Side-chain replacements in a nanobody against a putative Se/S carrier domain

A proline on one of the target's strands gives this site its character, offering a nonpolar ring for aromatic side chains to lean on, while a helix elsewhere in the site presents both acidic and basic groups. The target is a putative Se/S carrier protein-like domain-containing protein from Bacillota, possibly just one domain of it, and the binder is a nanobody. All structures and effects on binding here are computed, not measured.

Target sequence: MPPQSGRLDRCSINERENMRKKEPTLIITFHTTADAIALEKACKEAGRPGRMIPVPRELSAGCGLAWCTSPEHAEVFKDFLRKKGLEWEDFAEILY

Starting nanobody: DVQLVESGGGLVQPGGSLRLSCAASGFHFKYQFGGWFRQAPGKEREFIGAIGTQYGEWYYAVSEKGRFTISRDNSKNTLYLQMNSLRPEDTAVYYCAAKKQNFFPETEDDWLWYWGQGTLVTVSS

Predicted complex (target, then binder):
């Protein structure tokens, strides 16, 4: 399914300065690459929105990969991760 | 079909430099996730960094505090990893990886990580 508008309501990373406008974004960080890949697999199986991105420059994490989704999904993701027994490091809402 | 072919690995002395290349076919690094991972003996695969864009945007991440640089040559559809000041702990198999960057994945291919065969980098003390 394509993006719903000309605006980015999906996660986009700017690890270097560029012209993209930033939007509120939910970033889930991980301790290890294995944890990140496990969450990605679970999201695929359950159809959860988002994608894997390099951790934004504003954040520090054990793993350089992070899950990027909309802030409105925060409670759904917390329940999902707990139910699946998945490991994560932190939830952060940033302009991204 | 997507194919990623790494080259440039080998034996290097500590403090040396290597440039790894990853040539892709069936996939465009210009608009998609392209990155590097490594796996040292007895350790899990570890993400190094990536370049990618979606809908004309791009991003770039660098691990290893300025020793490693990731770049891309869109005319050759080739991803590079420049490694400087190499240390024995950098000894690993280095993998090129690619992934579609769809916010709403629709097909099985939208979820796949595509991997090269790996190229061995050995940094002897």
């Amino acid at each position: 399914m394509p993006p719903q508008s000309g605006r980015l309501d999906r996660c986009s990373i700017n690890e270097r300065e560029n012209m993209r406008k930033k939007e509120p974004t939910l970033i889930i960080t991980f301790h290890t690459t294995a944890d990140a890949i496990a969450l990605e697999k679970a999201c695929k199986e359950a159809g959860r929105p988002g994608r894997m991105i390099p951790v934004p420059r504003e954040l520090s994490a054990g793993c350089g990969l992070a899950w990027c989704t909309s802030p409105e999904h925060a409670e759904v993701f917390k329940d999902f991760l707990r139910k699946k027994g998945l490991e994560w490091e932190d939830f952060a809402e940033i302009l991204y | 079909d997507v194919q990623l072919v790494e080259s440039g690995g080998g034996l290097v002395q500590p403090g040396g430099s290597l440039r790894l290349s990853c040539a892709a076919s069936g996939f465009h690094f210009k608009y998609q996730f392209g990155g590097w991972f490594r796996q040292a003996p007895g350790k899990e695969r570890e993400f190094i960094g990536a370049i990618g864009t979606q809908y004309g945007e791009w991003y770039y991440a660098v691990s290893e505090k300025g020793r490693f640089t990731i770049s891309r040559d869109n005319s050759k559809n080739t991803l590079y990893l420049q490694m400087n000041s190499l240390r024995p702990e950098d000894t690993a198999v280095y993998y090129c990886a690619a992934k579609k960057q769809n916010f709403f994945p629709e097909t099985e291919d939208d979820w796949l990580w595509y991997w090269g065969q790996g190229t061995l980098v050995t940094v002897s003390s």

Numbering runs sequentially along each chain, without an antibody scheme. Every replacement is in the nanobody and is made on the template, meaning the best design so far.

The first variant is E57L+Y59K, in CDR2. E57 has no stable partner, while Y59 rests on that proline, the target's P54. In terms of predicted binding, the pair is a large step backward from the template. No reliable pose emerges. Losing the ring against the proline is a plausible cause, though the two replacements cannot be separated.

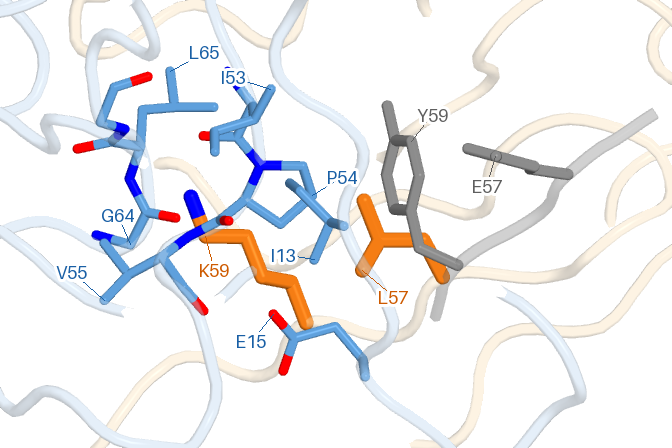
E57L+Y59K laid onto the template's pose near target I53, P54 and L65, with old side chains gray, new ones orange and target residues blue. These views use one predicted model apiece and draw its polar contacts as dashes; the description keeps to bonds found in a majority of the models.

E57S+E106F changes E57 again, along with E106 in CDR3, which lies against the target's M1. This variant is expected to leave the nanobody far less able to bind. It cannot be placed with confidence, so there are no new contacts to explain why removing these acids costs so much.

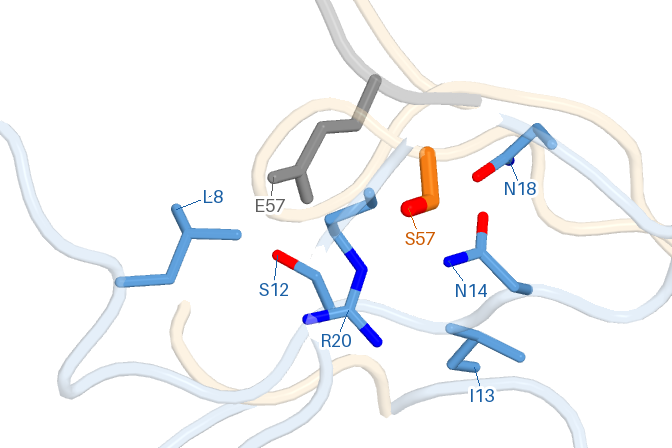
E57S on the template's pose, near target S12, N14 and R20.

Q101D+W111Q alters CDR3, where Q101 grazes the target's R51 and W111 sits against its C43, K44 and W67. Predicted binding is sharply reduced, and the complex has no dependable geometry. Glutamine probably cannot cover the surface that the broad indole does, although Q101D may contribute.

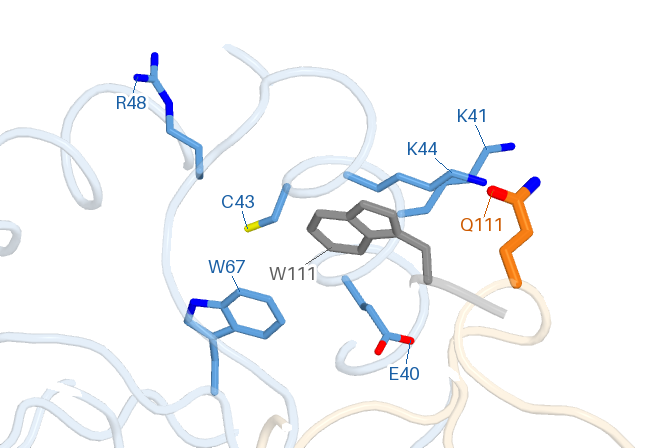
W111Q on the template's pose, near target C43, K44 and W67.

Q54W replaces a CDR2 glutamine that hydrogen bonds to the target's R51. For modelled binding, this is a major setback, with no trustworthy pose. Tryptophan is much bulkier and lacks the amide oxygen that can accept a hydrogen bond from arginine, and either difference could be responsible.

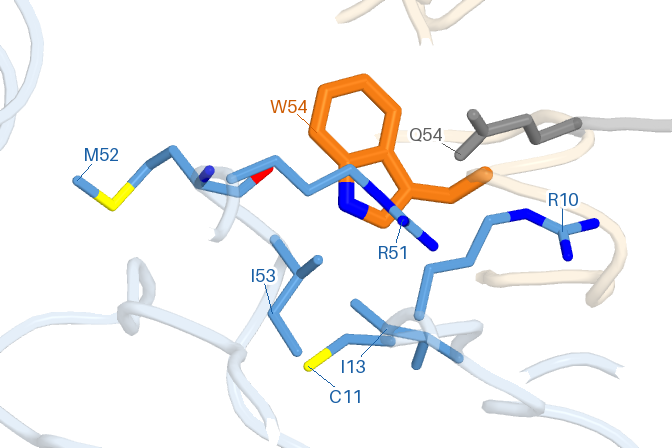
Q54W on the template's pose, near target R51, M52 and I53.

F104Y adds a hydroxyl to a CDR3 ring that only brushes the target's P2 and P49. The nanobody is predicted to be about as able to bind as before, and the template stays. The pose shifts and Y104 finds no lasting partner, which suggests that neither ring does much here.

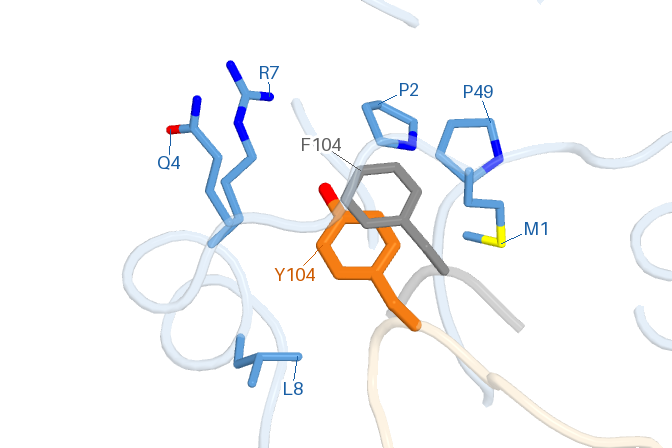
F104Y with target M1, P2 and P49.

F33V+Y59K replaces F33 in CDR1, which contacts the target's P54 and L65, and Y59, which also meets P54. Computed binding falls steeply, and no convincing pose remains. Both variants containing Y59K fare badly, consistent with a need for aromatic cover over the proline, but neither isolates that replacement.

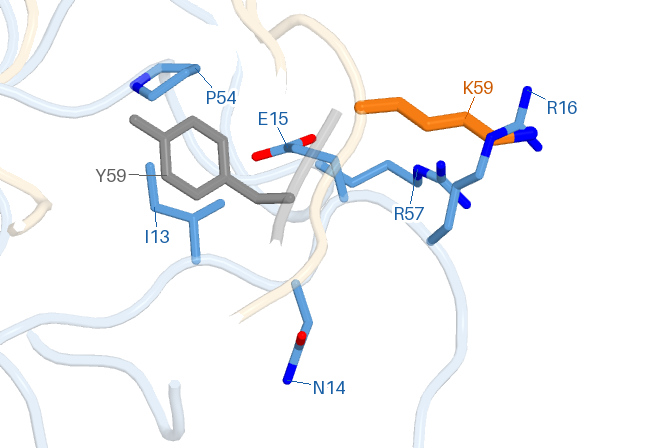
Y59K on the template's pose, near target E15, P54 and R57.

W113R changes a CDR3 tryptophan that both lies against the target's E40 and hydrogen bonds to it. In terms of predicted binding, it is a long step backward, leaving the pose unresolved. Arginine could in principle pair with E40, but the nanobody's K99 already does so. The indole's combination of a flat surface and a hydrogen bond donor seems to matter more than another charge.

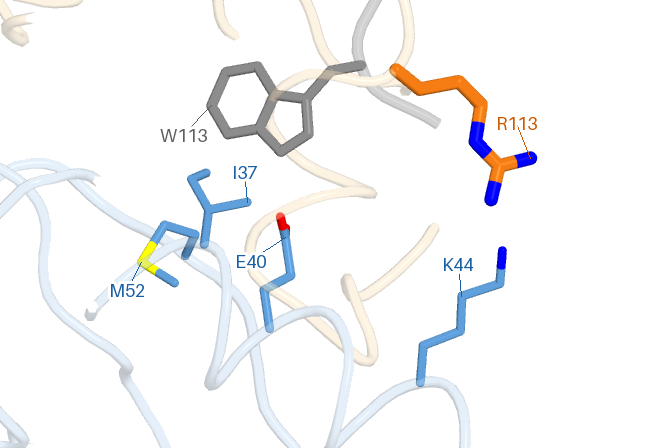
W113R on the template's pose, near target I37, E40 and M52.

Q54D+W111Q changes both the glutamine bonded to the target's R51 and the tryptophan against its C43, K44 and W67. The variant is expected to be much less able to bind, and it has no reliable placement. Aspartate might suit a neighboring arginine, but any such benefit is invisible alongside the loss of W111.

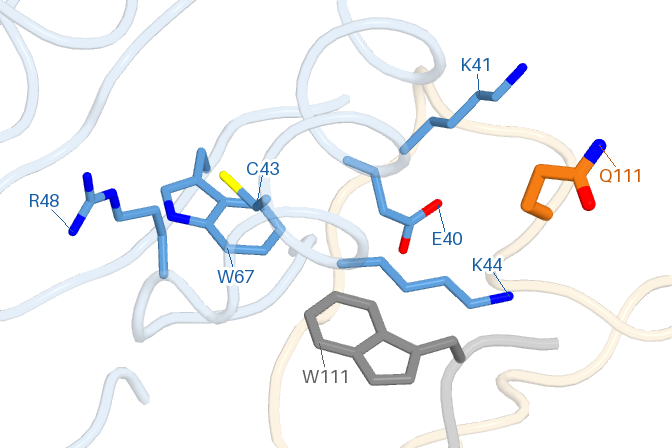
W111Q on the template's pose, near target E40, K44 and W67.

N102T+F103H alters adjacent CDR3 residues. N102 skims the target's R51, and F103 makes glancing contact with its G50, R51, C68, T69 and S70. Predicted binding improves, and the pair is carried into the template. In a shifted pose, T102 lightly meets the target's S5, G6 and R51, while H103 grazes only R51. Such faint contacts do not explain the gain, and neither replacement can claim it alone.

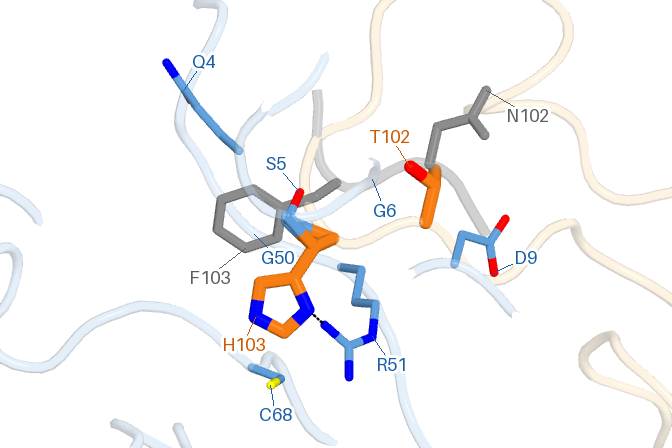
N102T+F103H with target S5, G6, G50 and R51.

Y55G+T102E changes the new threonine, with its light contacts, together with Y55 in CDR2. In this template Y55 lies along the target's I13, N14 and E17 and hydrogen bonds to the N14 backbone. For modelled binding, the pair is a large loss, and no credible pose results. Glycine gives up the whole side chain and may loosen the loop, though the added charge at 102 could also hurt.

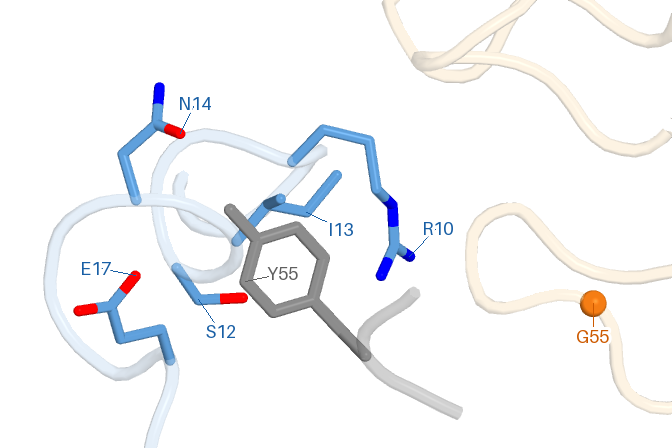
Y55G on the template's pose, near target I13, N14 and E17.

H103L+W111M replaces the histidine that grazes the target's R51 and the tryptophan now covering its E40, C43, K44 and W67. The nanobody is predicted to be far less able to bind, with its position uncertain. If the loss comes from W111M, hydrophobicity alone is insufficient there, since flexible methionine lacks the shape and area of an indole.

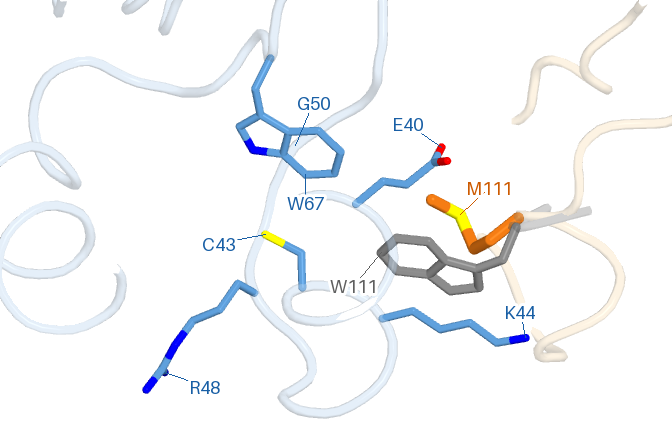
W111M on the template's pose, near target E40, C43, K44 and W67.

G52I+G56P replaces two CDR2 glycines, neither in regular contact with the target. Computed binding improves, and both replacements join the template. The pose adjusts so that I52 rests on the target's P54, P56 brushes its N18, and the nanobody's W113 gains contact with target M52. Isoleucine probably fills space beside the target's proline, while the new proline may stiffen CDR2, but their shares are unknown.

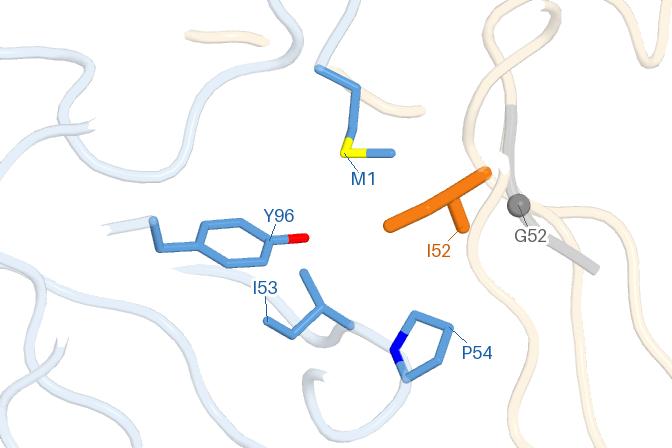
G52I with target I53, P54 and Y96.

I52M+Y55K changes that isoleucine on the target's P54, plus Y55, which by now only skims target E17. In terms of predicted binding, this is far behind the template. The nanobody adopts a different pose, with its M52 against the target's T33 and its K55 lacking a consistent partner. A compact, branched side chain may fit the proline better, although the lysine could equally drive the rearrangement.

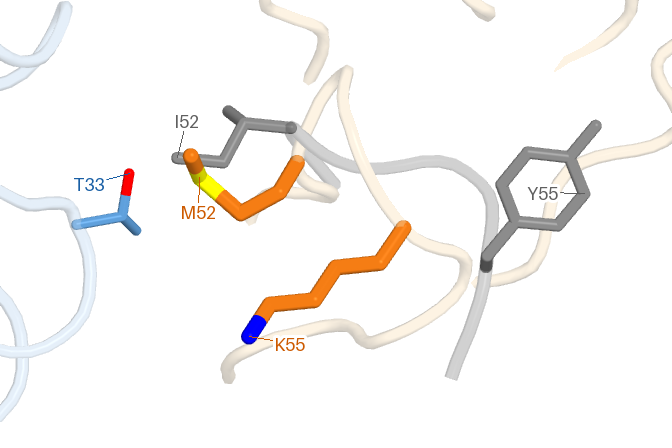
I52M+Y55K near target T33, with the old binder laid onto the new pose.

Y31I+F104Y alters a CDR1 tyrosine and the CDR3 phenylalanine, neither of which holds a contact with the target. The variant is expected to be much less able to bind, and gives no dependable pose. F104Y is roughly neutral on the starting design, so suspicion falls on Y31I. Target contacts offer no explanation, though Y31 might support the nanobody's own loops.

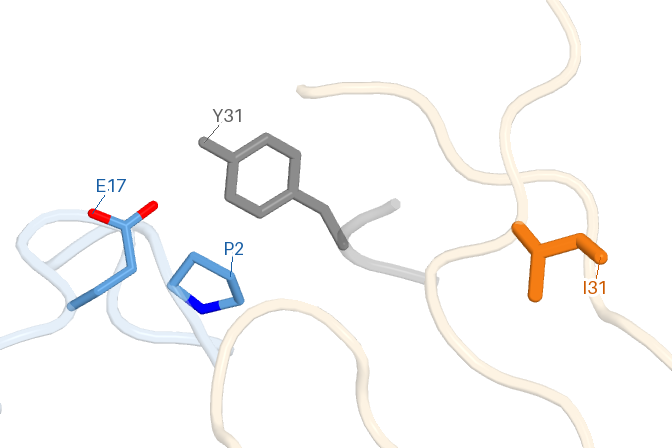
Y31I on the template's pose, near target P2 and E17.

E108Q+W111D changes E108 in CDR3, which forms a salt bridge with the target's K44, and W111, which covers that lysine and its neighbors. Predicted binding is greatly reduced, with no well-defined complex. Neutralizing the glutamate and putting a small acid in place of the indole probably undermines both charge pairing and packing at the helix.

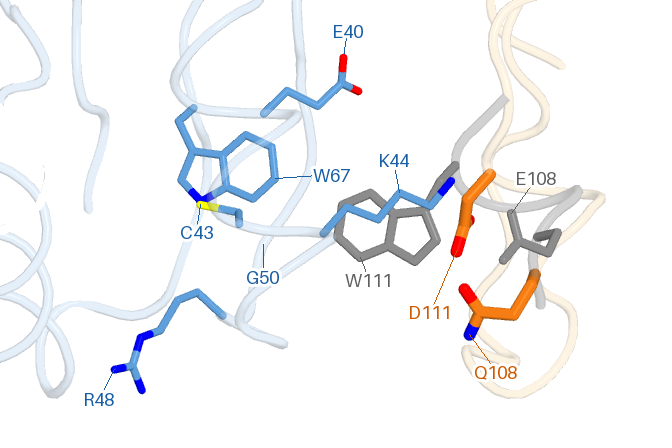
E108Q+W111D on the template's pose, near target E40, K44 and W67.

W111S changes only the tryptophan against the target's E40, C43, K44 and W67. For modelled binding, it is a severe step backward, and the nanobody cannot be reliably placed. Here the loss belongs to position 111 alone. Serine presumably leaves the patch uncovered, and a need for a large ring also fits the variants carrying glutamine, methionine or aspartate.

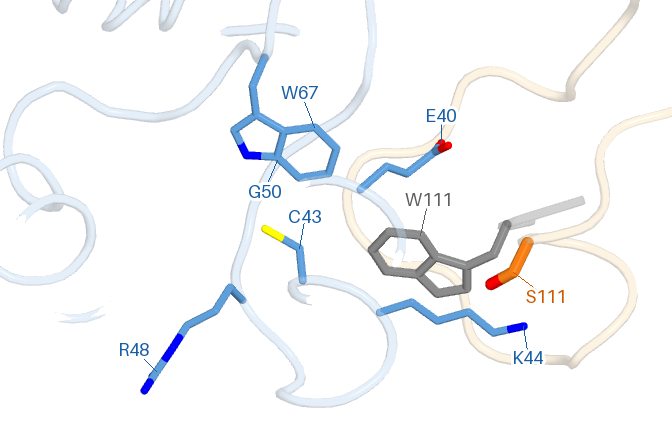
W111S on the template's pose, near target C43, K44 and W67.

F104E puts an acid in place of the phenylalanine, which has no persistent target contact. The nanobody is predicted to be better able to bind, and F104E enters the template. With a shift in pose, E104 lies against the target's P49 and hydrogen bonds to its G50 backbone, while the nanobody's W113 loses contact with target M52. A flexible carboxylate is a good acceptor for a backbone NH, which may be why it engages this loop where phenylalanine and tyrosine hardly do.

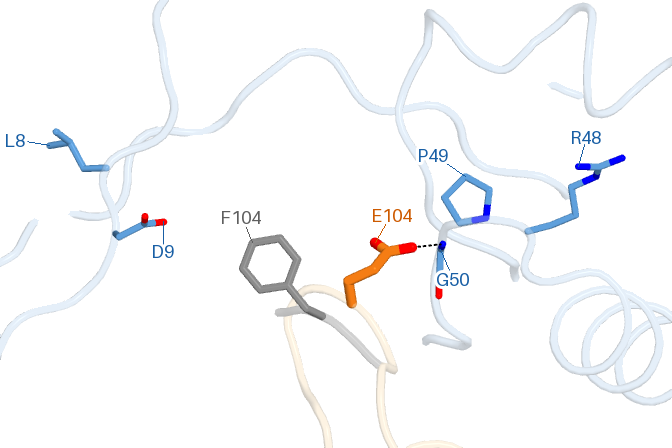
F104E with target R48, P49 and G50.

A50S+T102I changes A50 in CDR2, which sits against the target's P54, and T102, which just reaches its R51. Computed binding drops sharply, and no secure pose is found. A hydroxyl may be unwelcome in the nonpolar cluster around the proline, or isoleucine may disturb CDR3, and this pair cannot distinguish the two.

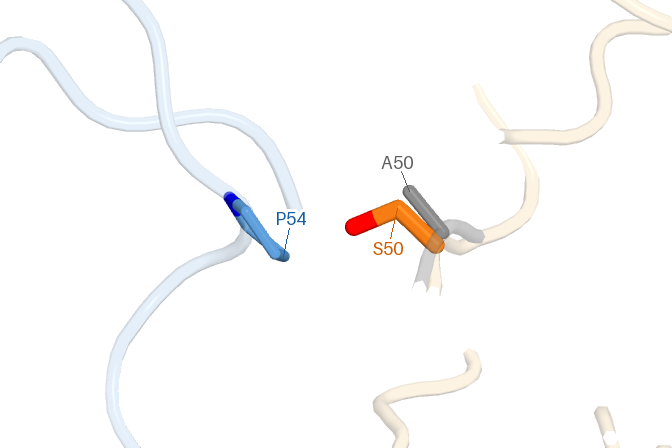
A50S on the template's pose, beside target P54.

The best design overall carries G52I+G56P+N102T+F103H+F104E. It is predicted to bind far better than the start, and its interface is modelled with confidence.

Final nanobody: DVQLVESGGGLVQPGGSLRLSCAASGFHFKYQFGGWFRQAPGKEREFIGAIITQYPEWYYAVSEKGRFTISRDNSKNTLYLQMNSLRPEDTAVYYCAAKKQTHEPETEDDWLWYWGQGTLVTVSS

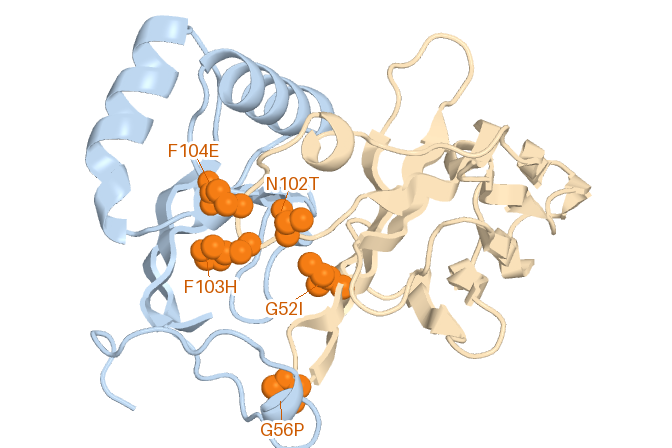
The whole final complex, with the target pale blue, the nanobody pale orange and side chains that differ from the start as orange spheres.

The predictions favor a binder that surrounds the target's P54 with aromatic and nonpolar side chains, here F33, A50, I52, Y59 and A61. The nanobody's Y59 also hydrogen bonds to the P54 backbone and to target Y96, against which its Q54 now rests. Framework residues F37 and F47 meet the target's T33, with F47 extending to its G64 and L65, although no variant tests them.

At the target's helix, the predictions favor tryptophans at nanobody positions 111 and 113, each supported by a single replacement. These are accompanied by salt bridges from K99 to target E40 and from E108 to target K44. Position 104 does best with glutamate reaching the target's G50 backbone, while T102 with H103, and I52 with P56, are supported only as pairs.

The clearest things to avoid, by these predictions, are shrinking W111, exchanging W113 for arginine and putting tryptophan at 54. With less certainty, because the replacements come in pairs, they also argue against charged or small polar side chains around the target's proline, and against assuming that a nanobody residue such as Y31 or E57 is free to change because it has no partner on the target.